Q: The target is eukaryotic large ribosomal subunit protein uL15: MRVFHLNKNHYYCPTVNVDRLWSLVPEKIKEQATPTKAPVIDCVKAGYFKVLGKGLLPKQPLIVKAKYFSREAENKIKAAGGACILVAYAAIC

The starting binder is: HYRRHMTKREAIRIANNYVRTVRKRAKDLVKKAGGGDKKAIKEARDGIRHARDIAREIIREYQ

Co-folded model of the target and the binder:
Amino acid sequence: MRVFHLNKNHYYCPTVNVDRLWSLVPEKIKEQATPTKAPVIDCVKAGYFKVLGKGLLPKQPLIVKAKYFSREAENKIKAAGGACILVAYAAIC
Amino acid sequence: HYRRHMTKREAIRIANNYVRTVRKRAKDLVKKAGGGDKKAIKEARDGIRHARDIAREIIREYQ
């Protein structure tokens, strides 16, 4: 018997869509990005807990750290050649 | 929906898969440049080295 206990978070939980991820990357680090060198962006450090899949993600690899990735976001990040890294933490979201 | 944390085994799997992906992209980069382009070869080698450093960092984070 599969029973999901899904808690809908009604608390403040900052989100960012994949079309905004590159805006979080410092300009100096963006200049170093190549098809074989993916920048790393820690979304939690930037103030965002969840990464959602709305919008277009450029075809440049990006390694993203966050507390949560939607299926769409994960698919788009991996398709661009990057990776999704879940950060361990005490739950806020 | 995702789990809220990664296991060390999952971190190793993700890190190794990323290095594999970069190696493939590095090979394609050199091939597209004609095989004799010294800039492309250097960029490919630097990218693989960078990917290995990132992979090591990912795995270390989940000790």

A: All structures and outcomes here are computed predictions about the interface, not measurements.

Q: What does glutamate in place of Ile14 do, in the binder's first helix?

A: It is predicted to bind more tightly and becomes the parent. Isoleucine only grazes target residues Ala83 to Ile85, whereas glutamate forms a salt bridge with target Lys78. The binder also shifts, bringing its Tyr2 and Arg3 against the target while its Tyr18 leaves target Ala38, so the bridge may be only part of the explanation.

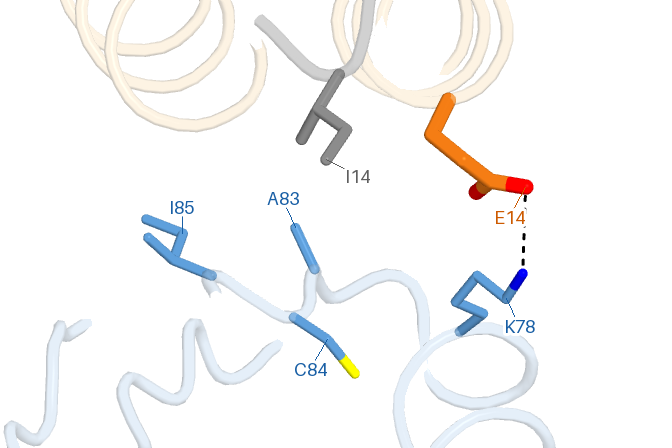
Glutamate (orange) in place of Ile14 (gray), with target Lys78, Ala83, Cys84 and Ile85 in blue. Each close-up shows one of several predicted models, with close polar atoms joined by dashes; the description keeps to bonds found in a majority of the models.

Q: And tyrosine in place of that Glu14?

A: Computed binding is about unchanged, so glutamate stays. Tyrosine trades the salt bridge for packing against target Lys78 and Ala83 and a hydrogen bond to the Cys84 backbone, apparently an even exchange.

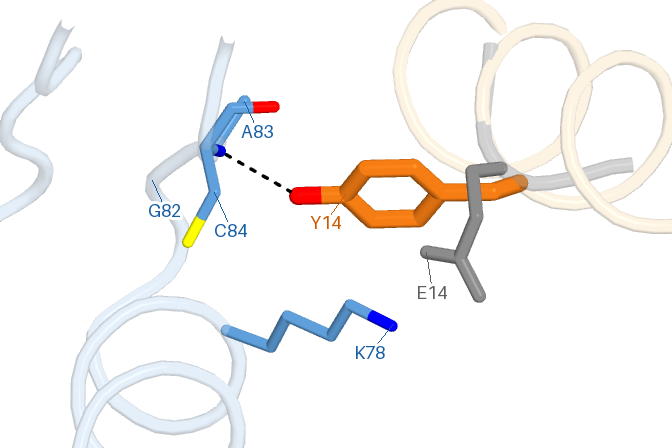
Tyrosine in place of Glu14, with target Lys78, Ala83 and Cys84.

Q: In the second helix, what about lysine in place of Ile54 with aspartate in place of Glu57?

A: Predicted binding is weaker. Position 54 moves from target Ile63 to Val40, position 57 loses its salt bridge to target Lys65 and its packing against Ile85, and the binder shifts. Either edit could be responsible.

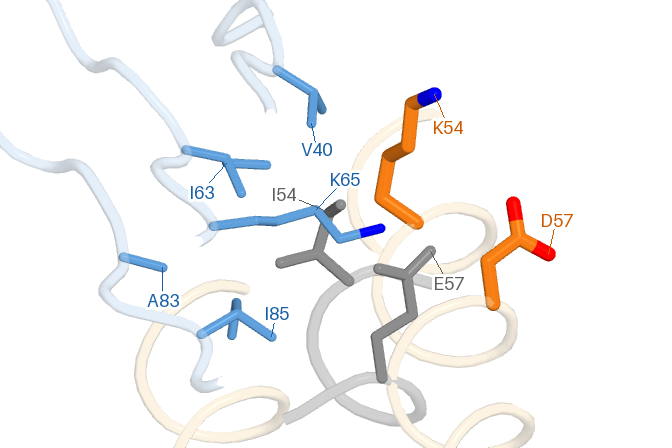
Lysine in place of Ile54 and aspartate in place of Glu57, with target Val40, Ile63, Lys65 and Ile85.

Q: How does aspartate in place of Hi​s50 fare, in the same helix?

A: It is predicted to be very damaging. Histidine rests against target Lys37, but with aspartate the binder cannot be placed reliably. Offering a nearby lysine an opposite charge does not guarantee a useful salt bridge.

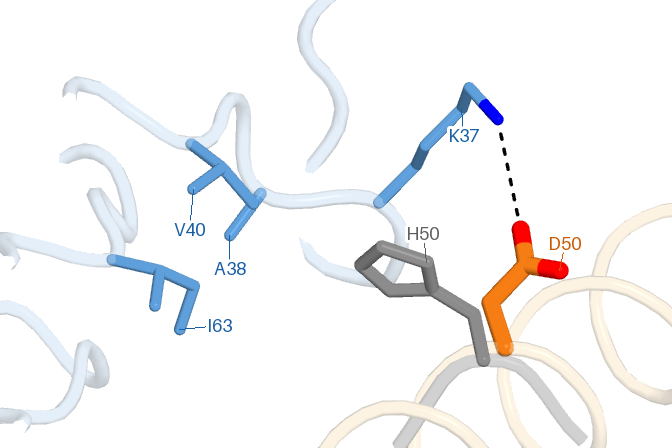
Aspartate in place of His50, with target Lys37 and Ala38.

Q: What about leucine in place of Gly47, in that helix, with histidine in place of Glu61, in the C-terminal loop?

A: Computed binding goes down sharply, leaving no dependable arrangement. In the parent, Gly47 skims target Thr36, while Glu61 touches target Leu86 and hydrogen-bonds to the Ala88 backbone. Leucine may lack room, but this trial cannot separate the edits.

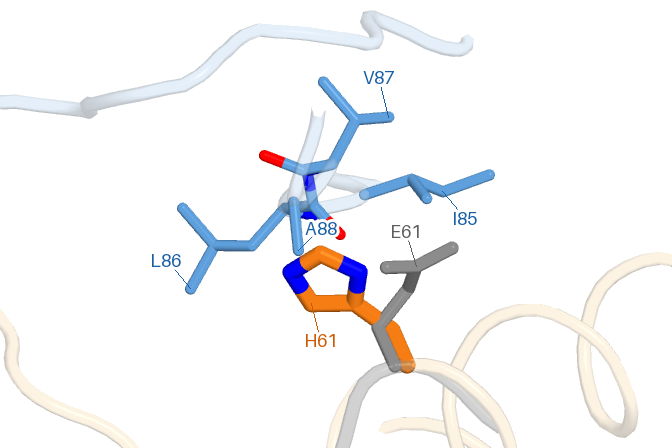
Histidine in place of Glu61, overlaid on the parent's pose, with target Leu86 and Ala88.

Q: And methionine in place of Glu57?

A: That is computed to be unfavorable. Methionine still lies against target Lys65 and Ile85 but cannot form the salt bridge. Binder Glu61 pairs with that lysine instead, apparently without making up for the losses here and elsewhere.

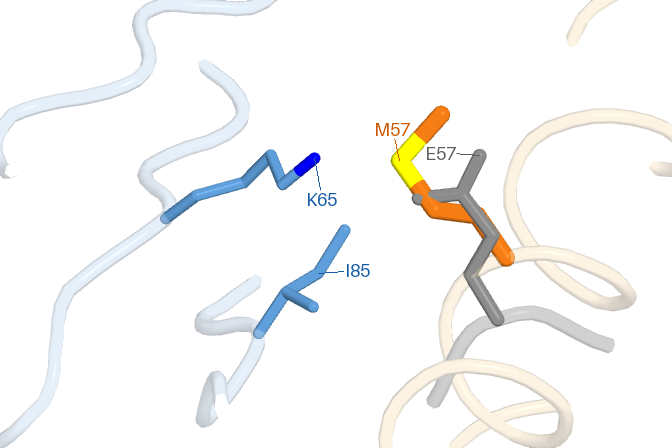
Methionine in place of Glu57, with target Lys65 and Ile85.

Q: What does leucine in place of Glu61 do?

A: Computed binding goes up, and this becomes the parent. Leucine gives up the backbone hydrogen bond but packs along target Leu86, Val87 and Ala88. That nonpolar stretch plausibly suits a hydrophobic side chain better than a charged one.

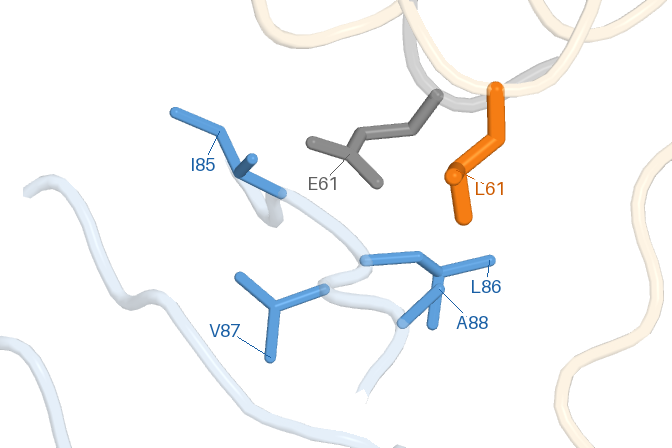
Leucine in place of Glu61, with target Leu86, Val87 and Ala88.

Q: What about arginine in place of His50 with tyrosine in place of Ile58, both in the second helix?

A: The pair is predicted to bind far more weakly, and its placement is uncertain. His50 normally meets target Lys37, and Ile58 lightly brushes target Ala83 to Ile85. Both replacements are larger, so either might crowd the interface.

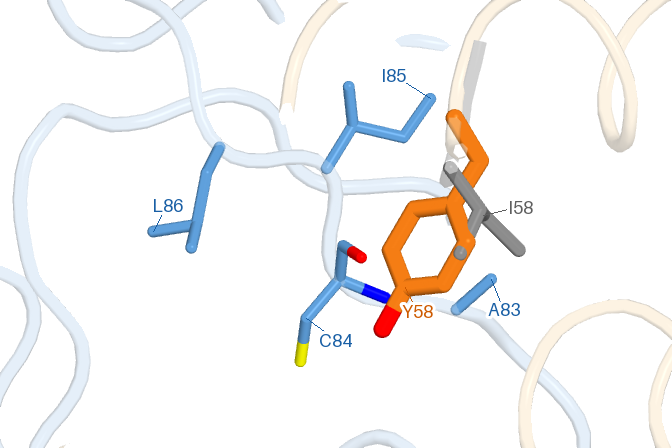
Tyrosine in place of Ile58, overlaid on the parent's pose, with target Ala83 to Leu86.

Q: In the N-terminal loop, how does phenylalanine in place of Arg4 fare?

A: It is predicted to be tolerated, without a gain, so the parent stays. The salt bridge to target Glu74 disappears, but the ring packs against target Phe69, Glu74 and Leu86, which may compensate.

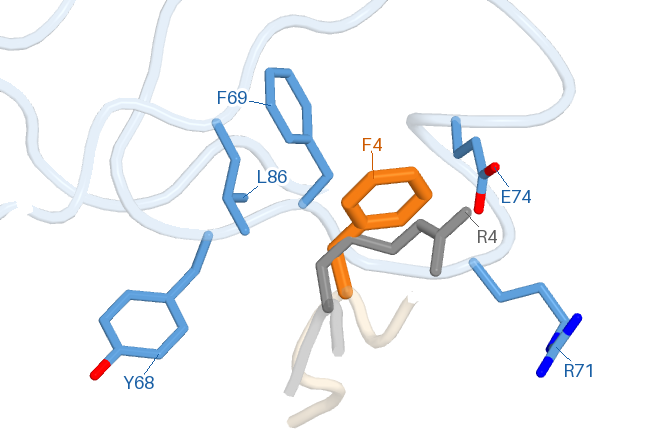
Phenylalanine in place of Arg4, with target Phe69, Glu74 and Leu86.

Q: And tryptophan in place of Arg4?

A: Computed binding goes down. Tryptophan also loses the bridge, and it settles against target Tyr68. Perhaps the larger ring cannot fit where phenylalanine does.

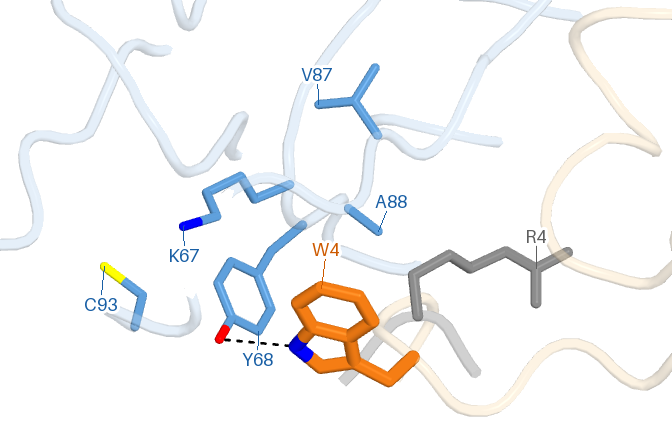
Tryptophan in place of Arg4, with the parent overlaid on the new pose, beside target Lys67 and Tyr68.

Q: What does aspartate in place of His50 do now that the parent carries Leu61?

A: Predicted binding is again much weaker. Aspartate hardly reaches target Lys37, which suggests that the histidine ring supplies packing a short carboxylate cannot.

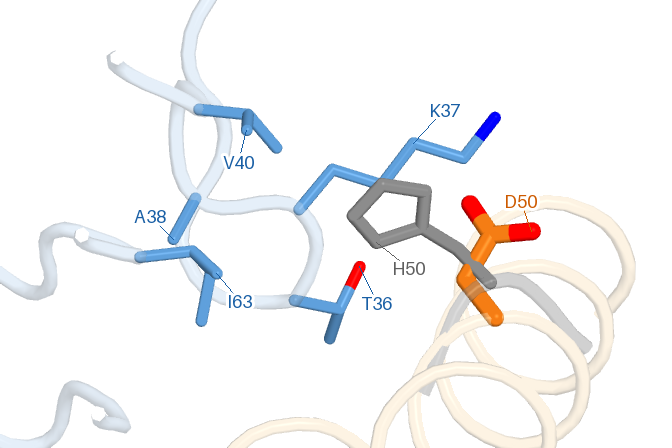
Aspartate in place of His50, with target Thr36, Lys37 and Ala38.

Q: In the first helix, what about leucine in place of Tyr18?

A: It is computed to be highly unfavorable, with no reliable bound position. Tyrosine lies across target Ile63, Gly82 and Ala83, a surface that the smaller, branched leucine probably cannot cover as well.

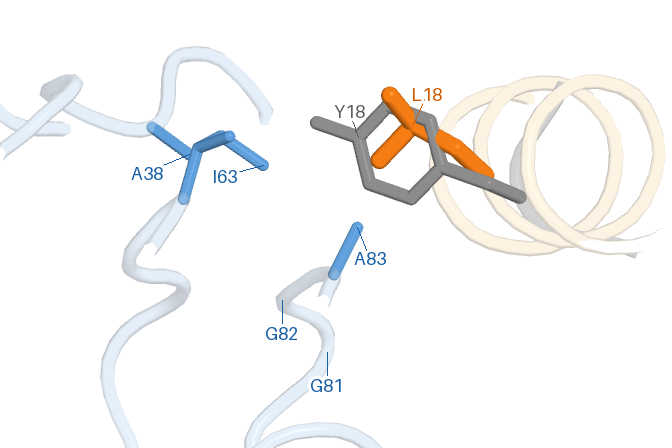
Leucine in place of Tyr18, with target Ile63, Gly82 and Ala83.

Q: And tryptophan in place of Tyr18?

A: This too is predicted to bind far more weakly, and where it sits is unclear. Aromatic character alone seems insufficient, so the site may need tyrosine's particular size or its hydroxyl.

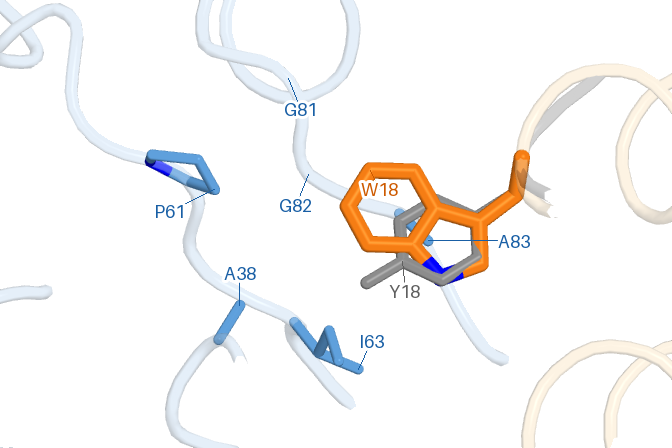
Tryptophan in place of Tyr18, overlaid on the parent's pose, with target Ile63, Gly82 and Ala83.

Q: What does aspartate in place of Glu57 do by itself?

A: Computed binding goes down steeply. Aspartate keeps the charge but is one carbon shorter, losing the bridge to target Lys65 and most contact with Ile85. Together with the methionine trial, this suggests that both reach and charge matter.

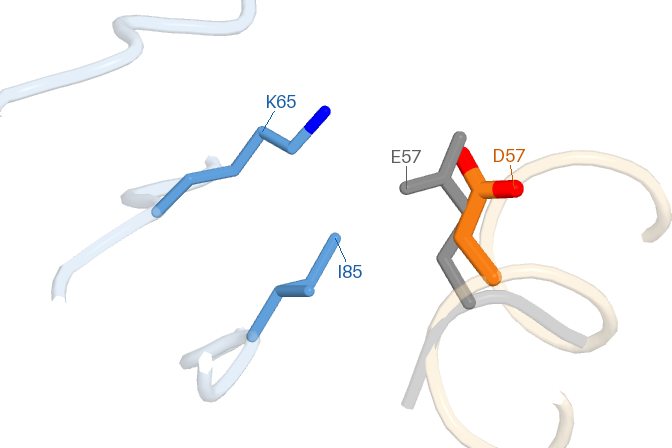
Aspartate in place of Glu57, with target Lys65 and Ile85.

Q: How about threonine in place of Val22, in the first helix?

A: It is predicted to be very damaging. Both side chains touch target Thr36, although binder Glu43 loses a backbone hydrogen bond to that residue and binder Leu61 leaves target Ala88. Burying a hydroxyl may be costly, but the contacts hardly explain so large a drop.

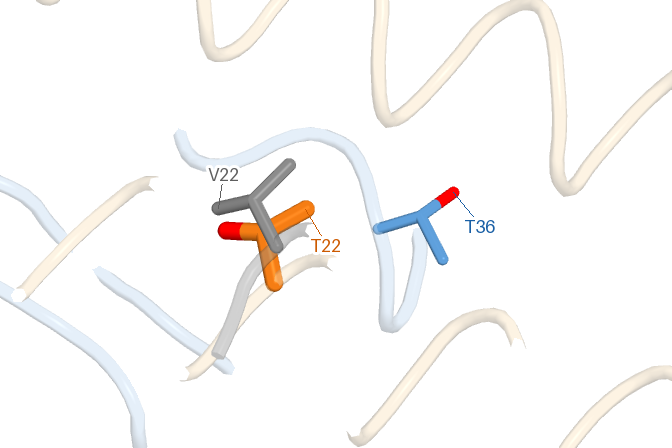
Threonine in place of Val22, with target Thr36.

Q: And methionine in place of Arg25, a turn further along?

A: Predicted binding is much weaker. Methionine keeps contact with target Pro61 and adds Pro35, but loses arginine's hydrogen bond to the target's Gly81 backbone. That polar anchor may matter more than extra packing.

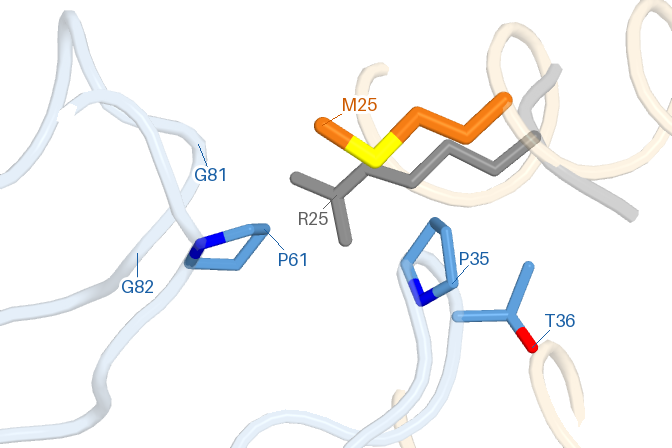
Methionine in place of Arg25, with target Pro35, Pro61 and Gly81.

Q: What does asparagine in place of Gly47 do?

A: It is computed to be strongly unfavorable, and no trustworthy complex emerges. Glycine just skims target Thr36 and Lys37, so a side chain may obstruct their close approach. That would also fit the earlier trial containing leucine here.

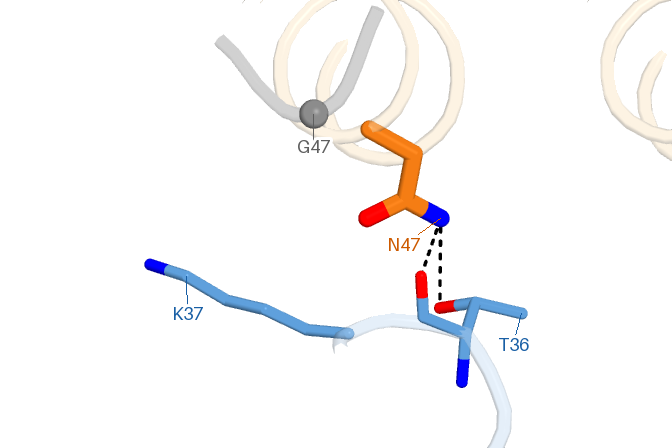
Asparagine in place of Gly47, with target Thr36 and Lys37.

Q: What about alanine in place of Tyr2, in the N-terminal loop, with arginine in place of Glu57?

A: Computed binding goes far down, and the binder's position becomes uncertain. Alanine removes the ring that rests on target Lys50 and Leu52, while arginine puts a positive charge where glutamate pairs with target Lys65. Either could do harm.

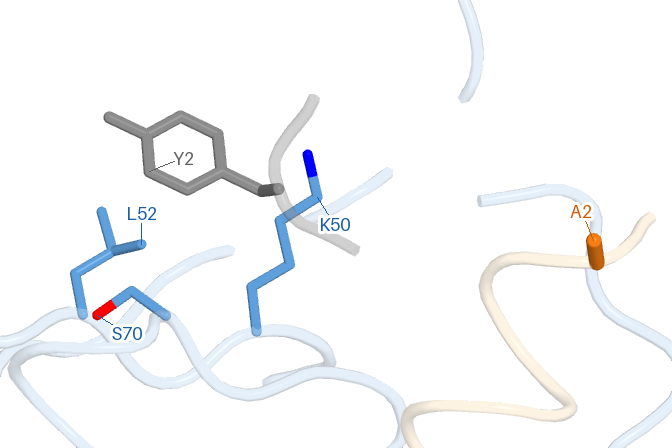
Alanine in place of Tyr2, overlaid on the parent's pose, with target Lys50 and Leu52.

Q: And lysine in place of Arg4 with phenylalanine in place of Tyr62, at opposite ends of the binder?

A: Together they are predicted to be advantageous, and both are kept. Lysine gives up the bridge to target Glu74 and only brushes Lys67 and Leu86. Phenylalanine packs against target Leu86, which tyrosine scarcely touches. Better nonpolar contact may explain the gain, but neither edit appears alone.

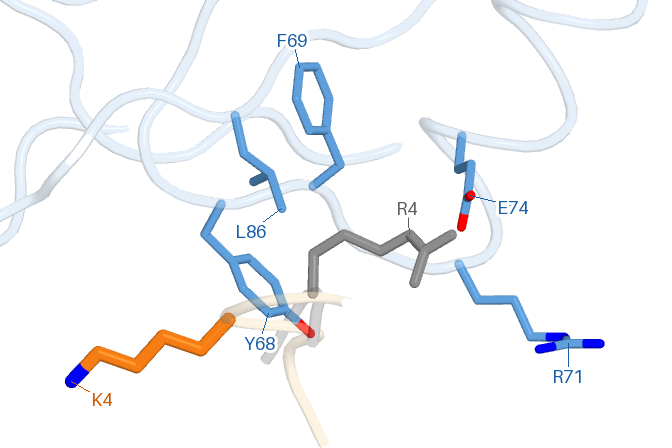
Lysine in place of Arg4, with target Tyr68, Glu74 and Leu86.

Q: Which design is best overall?

A: This last one, with Lys4, Glu14, Leu61 and Phe62, is predicted to bind far more tightly than the starting binder, and its interface is modelled with confidence: HYRKHMTKREAIREANNYVRTVRKRAKDLVKKAGGGDKKAIKEARDGIRHARDIAREIIRLFQ

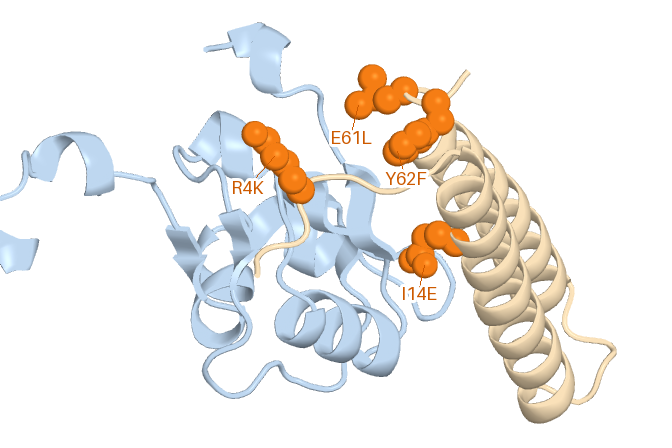
The final complex, with the target pale blue, the binder pale orange and the changed side chains as orange spheres.

Q: What does this target want from a binder?

A: In the binder's first helix, the predictions favor Tyr18 over target Ile63, nonpolar Val22 against Thr36, and Arg25 reaching the Gly81 backbone. Position 14 does better with glutamate or tyrosine, both of which engage target Lys78.

In the second helix, they favor tiny Gly47, the His50 ring against target Lys37, and probably hydrophobic Ile54. Position 57 prefers glutamate near target Lys65 and Ile85, although the final model retains only the Ile85 packing.

At the binder's ends, they favor nonpolar side chains at 61 and perhaps 62 against the target stretch from Leu86 to Ala88, and possibly a ring at 2. Position 4 can do without its salt bridge.

They argue against tryptophan at 4, leucine or tryptophan at 18, threonine at 22, methionine at 25 or 57, added bulk at 47, and short acidic side chains at 50 or 57, even beside a target lysine.